User: The target is dTDP-4-dehydrorhamnose 3,5-epimerase from Candidatus Methylopumilus planktonicus.

Target sequence: MRFSSLEIPDVLLIEPKIFEDERGIVFESYRENLIEEKIGRKISFVQENICVSKKGFVRGLHYQTYPMEQDKLVRVTRGEVFDVVVDLRKNLPTFGQYITQVLSSKNRKQLFIPFGFAHGFLTLSDESEFSYKLSNYYSPENQHCLLWSDPQLAIPWPYDFKRIKASIRDQQGHFFDHTNLEASKID

Starting binder: SKKLKKILEKMIAYFHRQEGFNEEQQKFLEEAKKILVRLYSKGIISKEVARRILYNVLYYLIKQQ

The two are predicted to dock like this:
């Protein structure tokens, strides 16, 4: 299992080690002790969601605020997505920066996304199956949406813009410059 | 209101870069921008409401192309 730091070092790219023989492949899709060693703290994923999406749909950008912040471990089990992570930690020099990654069942890349980030993805394949583990349960009172098409962030979605679809809720996400009050509540 | 005008101009430019607006649409958007800035300056709407209205108009126009 290989760990790489990205432009925002707290976000980890995880690439599983693939063991192949005549039957196919085996790999560890999750190994808690290795992740904890890299991040320097304990993690406890208490919920896992499976999300199936059609081509051209964006989901996000979602985050939860104190006291229900979420670490996320994300991967694609079928298909391909363009994944986006936006740093909402207002006290850091990386505030408002973002990471993009193509995640697929073929490249088997995963992201560890610490709390304090907004997360979303665009489905590039005909269909995607997206798995994410969460360190806190869904909390409607603390759940927020950052606008995926925020003109200030100008995220470079690799898709014909007029064909991108989103839920009504995700279309009503807040603008980036209003996030620092919601995401930066750190005890 | 100079700050809001600039924000709305950047928003229009962002969407125009995605799909391009024809001359009629550009004239419409320029007038819509002027109206939203005026309403904000008179205290009738907030900056956030002005931004949201223009975003929704831009998104609708893109979807119609």
């Amino acid at each position: 299992m290989r760990f790489s730091s990205l432009e925002i070092p707290d976000v980890l790219l995880i690439e599983p080690k693939i063991f192949e023989d005549e039957r196919g492949i085996v790999f560890e899709s999750y190994r808690e002790n290795l992740i904890e060693e890299k991040i320097g703290r304990k993690i406890s994923f208490v919920q896992e969601n499976i999300c199936v999406s059609k081509k051209g749909f964006v989901r996000g950008l979602h985050y939860q605020t104190y006291p229900m912040e979420q670490d996320k471990l994300v991967r694609v089990t079928r298909g391909e997505v363009f994944d986006v992570v936006v740093d909402l930690r207002k006290n850091l020099p990386t505030f408002g920066q973002y990471i993009t990654q193509v995640l697929s069942s073929k490249n088997r890349k995963q992201l560890f996304i610490p709390f304090g980030f907004a997360h979303g993805f665009l489905t590039l394949s005909d269909e995607s199956e997206f798995s994410y583990k969460l360190s806190n349960y869904y909390s409607p009172e603390n759940q927020h949406c950052l606008l995926w098409s925020d003109p200030q962030l100008a995220i470079p979605w690799p898709y014909d813009f007029k064909r991108i679809k989103a839920s009504i809720r995700d279309q009503q996400g807040h603008f980036f410059d209003h996030t620092n009050l919601e995401a930066s509540k750190i005890d | 209101s100079k700050k809001l005008k600039k924000i709305l101009e950047k928003m229009i430019a962002y969407f125009h870069r995605q799909e391009g607006f024809n001359e009629e649409q550009q004239k419409f958007l320029e007038e819509a921008k002027k109206i939203l800035v005026r309403l904000y300056s008179k205290g009738i709407i907030s900056k956030e409401v002005a931004r949201r209205i223009l975003y929704n108009v831009l998104y609708y126009l893109i979807k119609q192309q």

Advisor: Every structure and binding effect here comes from computation, not experiment.

User: Do Tyr55 to Arg, Ile62 to Tyr and Gln65 to Tyr make the binder weaker?

Advisor: Yes, far weaker in the prediction. Binder Tyr55, on helix 3, originally lies against target Leu147 and Phe175 and hydrogen-bonds to Ser149 and Gln171, while Ile62 and Gln65 touch target Lys162. The candidate cannot be placed reliably, so the cause is unclear.

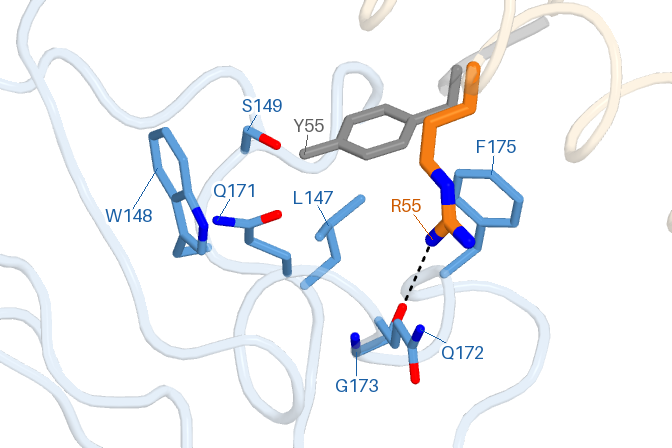
Tyr55 to Arg near target Leu147, Ser149 and Phe175, with the old side chain gray, the new one orange and target residues blue. Dashes in these pictures mark polar contacts in a single prediction; the text counts only contacts that most of the models share.

User: Is binding worse or better with Glu19 to Arg and Arg52 to Asn?

Advisor: Predicted to be worse. Binder Glu19, on helix 1, starts near the like-charged target Asp160, and Arg52 contacts target Gly173 and Phe175. Losing Arg52's reach may outweigh any relief of repulsion, but the new binding position is uncertain.

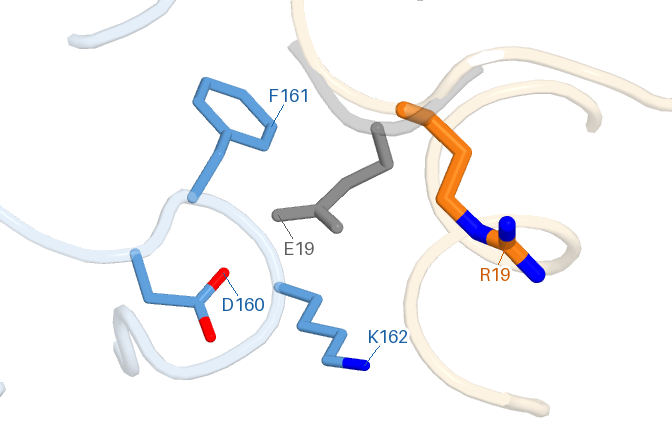
Glu19 to Arg, overlaid on the earlier design's pose, near target Asp160 and Lys162.

User: Is binding lower or higher after Arg51 to Met and Tyr59 to Ile?

Advisor: Neither; essentially the same as modelled. On helix 3, Met51 still touches target Phe175, and binder Lys47 takes over the salt bridge to target Asp177, perhaps compensating. Ile59 trades target Trp148 and Gln171 for Phe161. The starting design remains the running best.

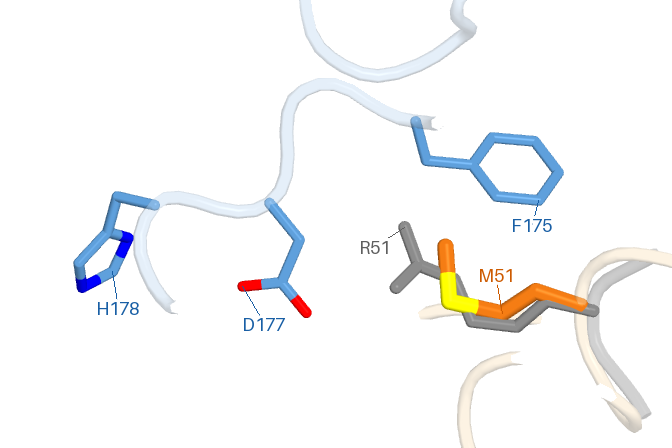
Arg51 to Met beside target Phe175 and Asp177.

User: Might Val37 to Leu and Arg51 to Gln weaken binding?

Advisor: Not weaker; predicted stronger, in fact, and this becomes the running best. Gln51 stays against target Phe175 and replaces the salt bridge with hydrogen bonds to Asp177 and His178, suggesting a neutral amide suffices. Position 37, on helix 2, has no lasting target contact, though Leu could help the fold.

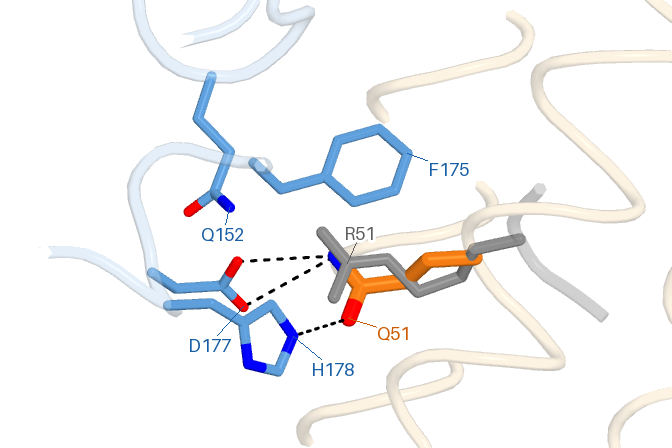
Arg51 to Gln beside target Phe175, Asp177 and His178.

User: Is binding worse or better with Met11 to Ala and Glu19 to Ser?

Advisor: Better by prediction, so both changes carry forward. Ser19 hydrogen-bonds to target Asp160, replacing a like-charge pairing. Ala11 still touches target Pro151, and its smaller size may let helix 1 settle closer, since binder Ile7 and Lys10 now reach target Gln152.

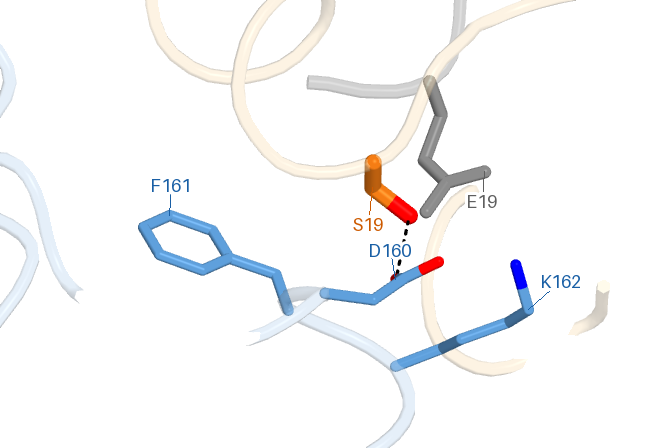
Glu19 to Ser near target Asp160 and Lys162.

User: Is binding lower or higher after Ile7 to Met and Tyr14 to Met?

Advisor: Much lower, as computed. Binder Tyr14, on helix 1, nestles among target Ser149, Pro151, Ala154, Ile155 and Phe161, hydrogen-bonding to Ile155's backbone. Met14 loses that bond and part of the packing, and binder Gln18 and Ser19 also lose hydrogen bonds. Met7 retains target Gln152, making position 14 the likelier cause.

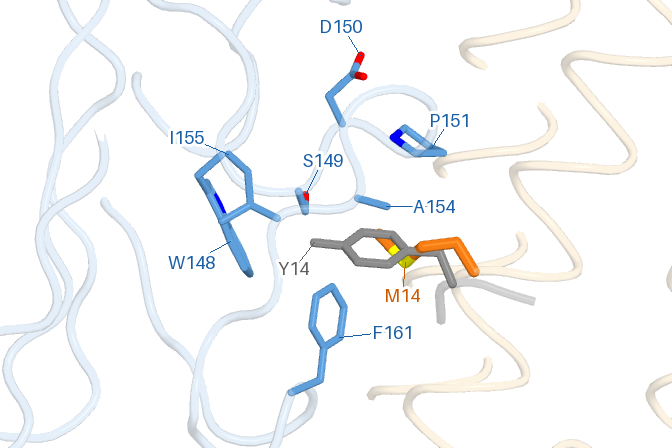
Tyr14 to Met among target Pro151, Ile155 and Phe161.

User: Would Tyr14 to Leu, Gln18 to Thr and Tyr55 to Arg make a weaker binder?

Advisor: Yes, a far weaker one is predicted. Leu lacks Tyr14's hydroxyl, and Thr is probably too short for Gln18's hydrogen bonds to the backbone of target Trp157 and Tyr159. Arg55 puts a charge where a ring meets largely nonpolar surface. No dependable pose emerges to test these explanations.

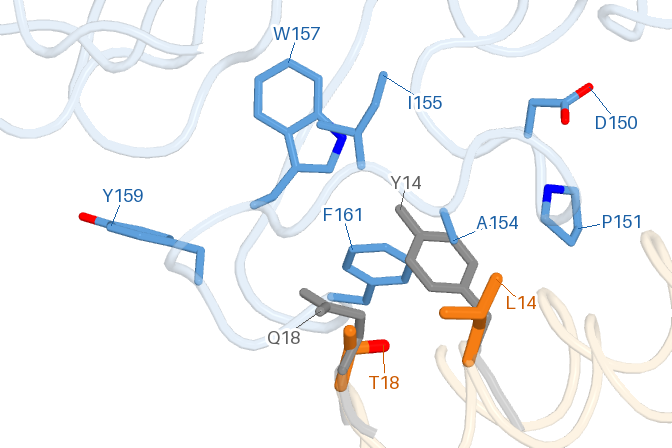
Tyr14 to Leu and Gln18 to Thr, overlaid on the earlier design's pose, near target Ile155, Trp157 and Tyr159.

User: Is binding worse or better with Ala11 to Leu and Gln18 to Tyr?

Advisor: Far worse in the model. Tyr18 touches target Phe161 but loses glutamine's bonds to the target backbone. Leu11 still meets target Pro151, yet binder Ile7 and Lys10 let go of Gln152, suggesting the added bulk pushes helix 1 away.

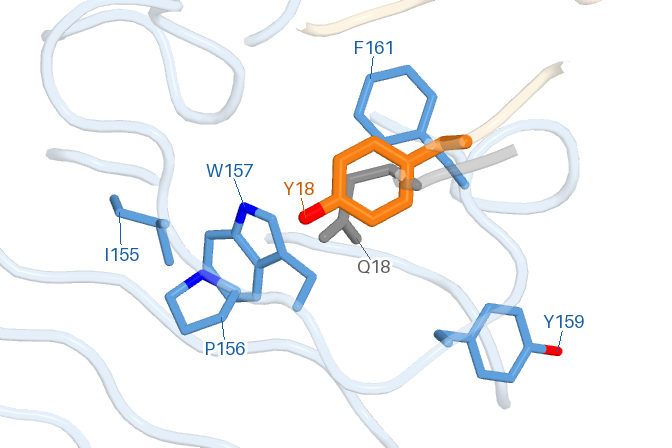
Gln18 to Tyr near target Trp157, Tyr159 and Phe161.

User: Is binding lower or higher after Phe15 to Met and Gln18 to Ser?

Advisor: Predicted to be much lower. Both new helix 1 residues still touch target Phe161, but Ser18, polar yet short, misses the backbone bonds. Binder Tyr14 also loses packing, and Ser19 its bond to target Asp160. Either change could contribute.

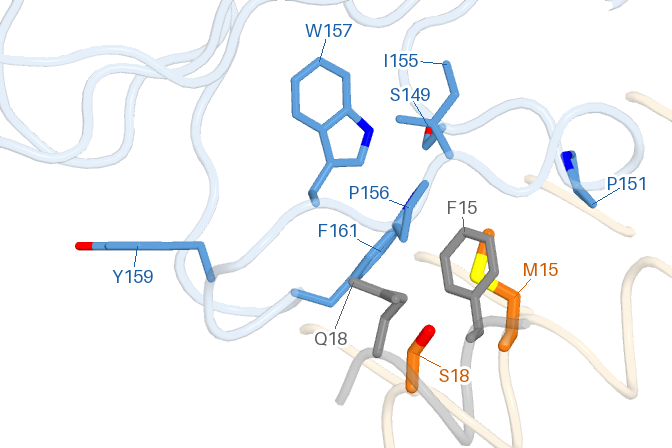
Gln18 to Ser and Phe15 to Met near target Trp157, Tyr159 and Phe161.

User: Could Ile7 to Phe and Tyr55 to Val weaken the binder?

Advisor: No, predicted binding strengthens, giving a new running best. Phe7 extends from target Gln152 onto Pro151 and Phe175. Val55 keeps only Phe175, giving up tyrosine's hydrogen bonds, while binder Lys47 pairs with target Asp177. The new ring may cover surface that the smaller valine frees.

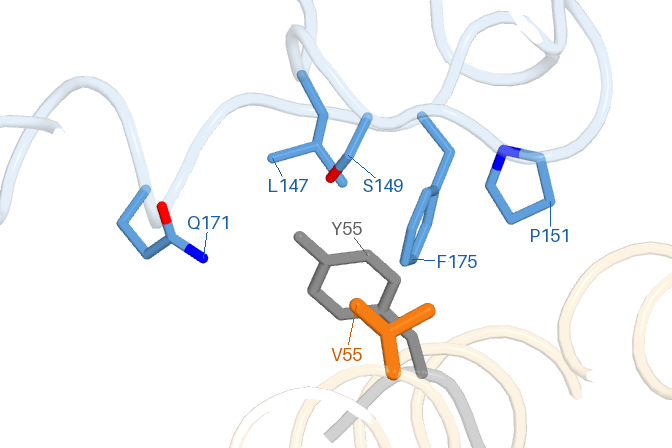
Tyr55 to Val near target Pro151, Gln171 and Phe175.

User: Is binding worse or better with Phe7 to Leu, Lys10 to Leu and Tyr59 to Met?

Advisor: Neither; about unchanged by prediction, so none is kept. Leu7 only grazes target Gln152, position 10 remains marginal, and Met59 swaps tyrosine's contacts with target Trp148, Ser149 and Gln171 for a brush with Phe161. The contacts don't explain why this costs so little.

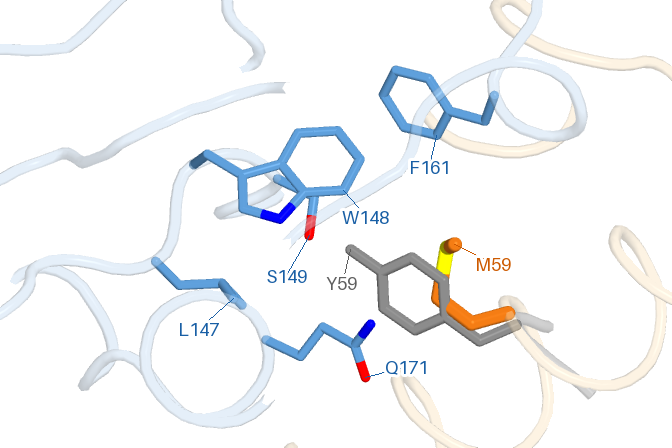
Tyr59 to Met near target Trp148, Phe161 and Gln171.

User: Is binding lower or higher after Phe7 to Leu and Gln18 to Met?

Advisor: Lower, as modelled. Leu7 loses target Pro151 and Phe175. Met18 packs against target Trp157 and Phe161, but has no amide to bond with the backbone. Since the previous candidate tolerates Leu7, position 18 seems more responsible.

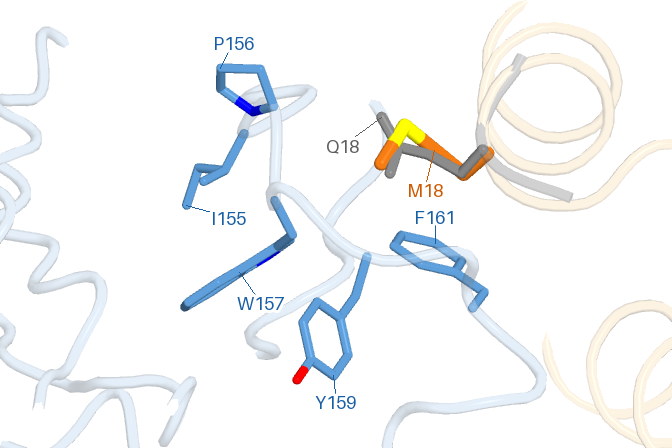
Gln18 to Met near target Trp157, Tyr159 and Phe161.

User: Do Gln18 to Gly, Glu24 to Lys and Tyr59 to Phe make it weaker?

Advisor: Yes, weaker in the prediction. Gly18 keeps only a backbone bond to target Phe161 and may loosen helix 1; binder Ser19 loses target Asp160. Lys24, on helix 2, makes no persistent target contact. Phe59 packs against target Trp148, Ser149 and Gln171 without tyrosine's hydrogen bonds.

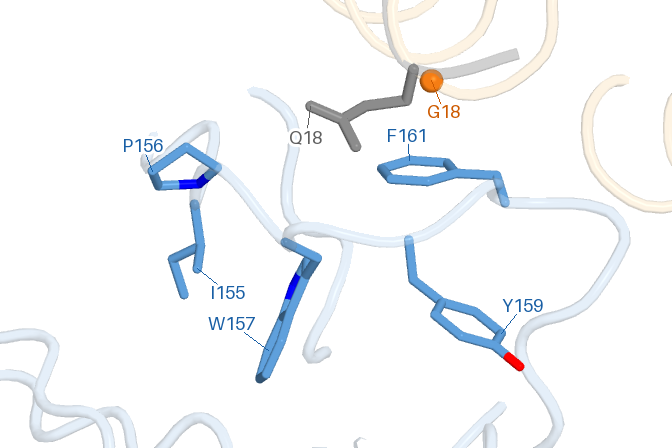
Gln18 to Gly near target Trp157, Tyr159 and Phe161.

User: Is binding worse or better with Phe21 to Leu, Tyr59 to Phe and Gln64 to Asn?

Advisor: Predicted to be better, making this the running best. Phe59 rests against target Trp148, Ser149, Gln171 and now Phe161, so the hydroxyl appears dispensable. Neither binder position 21, in a loop, nor 64, ending helix 3, steadily touches the target, though both may contribute indirectly.

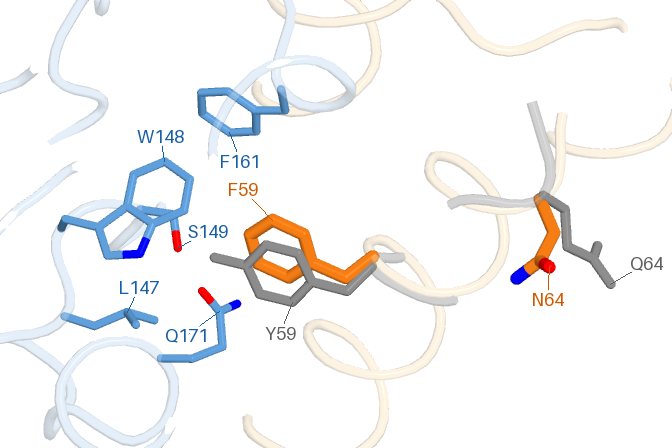
Tyr59 to Phe and Gln64 to Asn, with target Trp148, Phe161 and Gln171.

User: Is binding lower or higher after Gln51 to Phe and Val55 to Leu?

Advisor: Lower, as computed. Phe51 keeps target Phe175 but cannot hydrogen-bond to Asp177, and binder Lys47's salt bridge there disappears too. Leu55 adds target Pro151, while binder Phe59 loses Gln171. Extra nonpolar bulk apparently doesn't repay these losses.

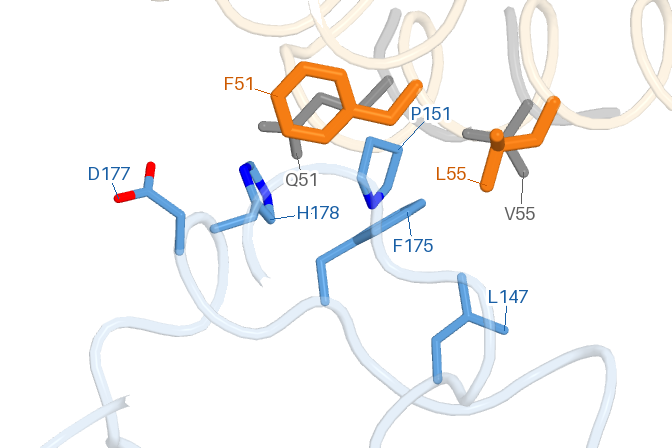
Val55 to Leu and Gln51 to Phe near target Pro151, Phe175 and Asp177.

User: Which design is best overall, and what does this target want?

Advisor: The candidate that adds Leu21, Phe59 and Asn64, with far better predicted binding than the start. It also carries Phe7, Ala11, Ser19, Leu37, Gln51 and Val55.

Its sequence: SKKLKKFLEKAIAYFHRQSGLNEEQQKFLEEAKKILLRLYSKGIISKEVAQRILVNVLFYLIKNQ

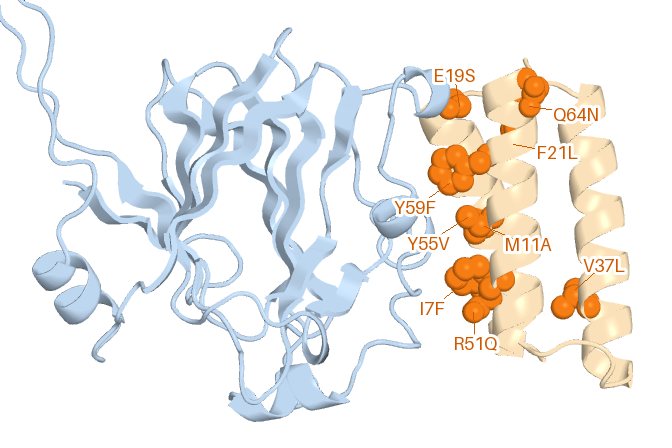
The final complex, with the target pale blue, the binder pale orange and side chains differing from the start as orange spheres.

Since changes come in groups, individual preferences are inferences. On binder helix 1, the predictions favor Tyr14 and Gln18, which combine packing with hydrogen bonds to the target's exposed loop backbone; every candidate replacing either fares worse. They also favor small Ala11 against target Pro151, Phe15 against Phe161, and Ser19 beside Asp160. Phe7 suits target Pro151 and Phe175, though leucine can be tolerated.

On helix 3, they favor Lys47 and Gln51 as polar partners for target Asp177, Arg52 and compact Val55 against Phe175, and Phe59 near Trp148, a fairly forgiving position. Binder Ile62 and Lys63 hold the loop around target Lys162. The predictions argue against bulk at binder position 11, an acid at 19, arginine at 55, and enlarging the nonpolar surface at 51 and 55 together.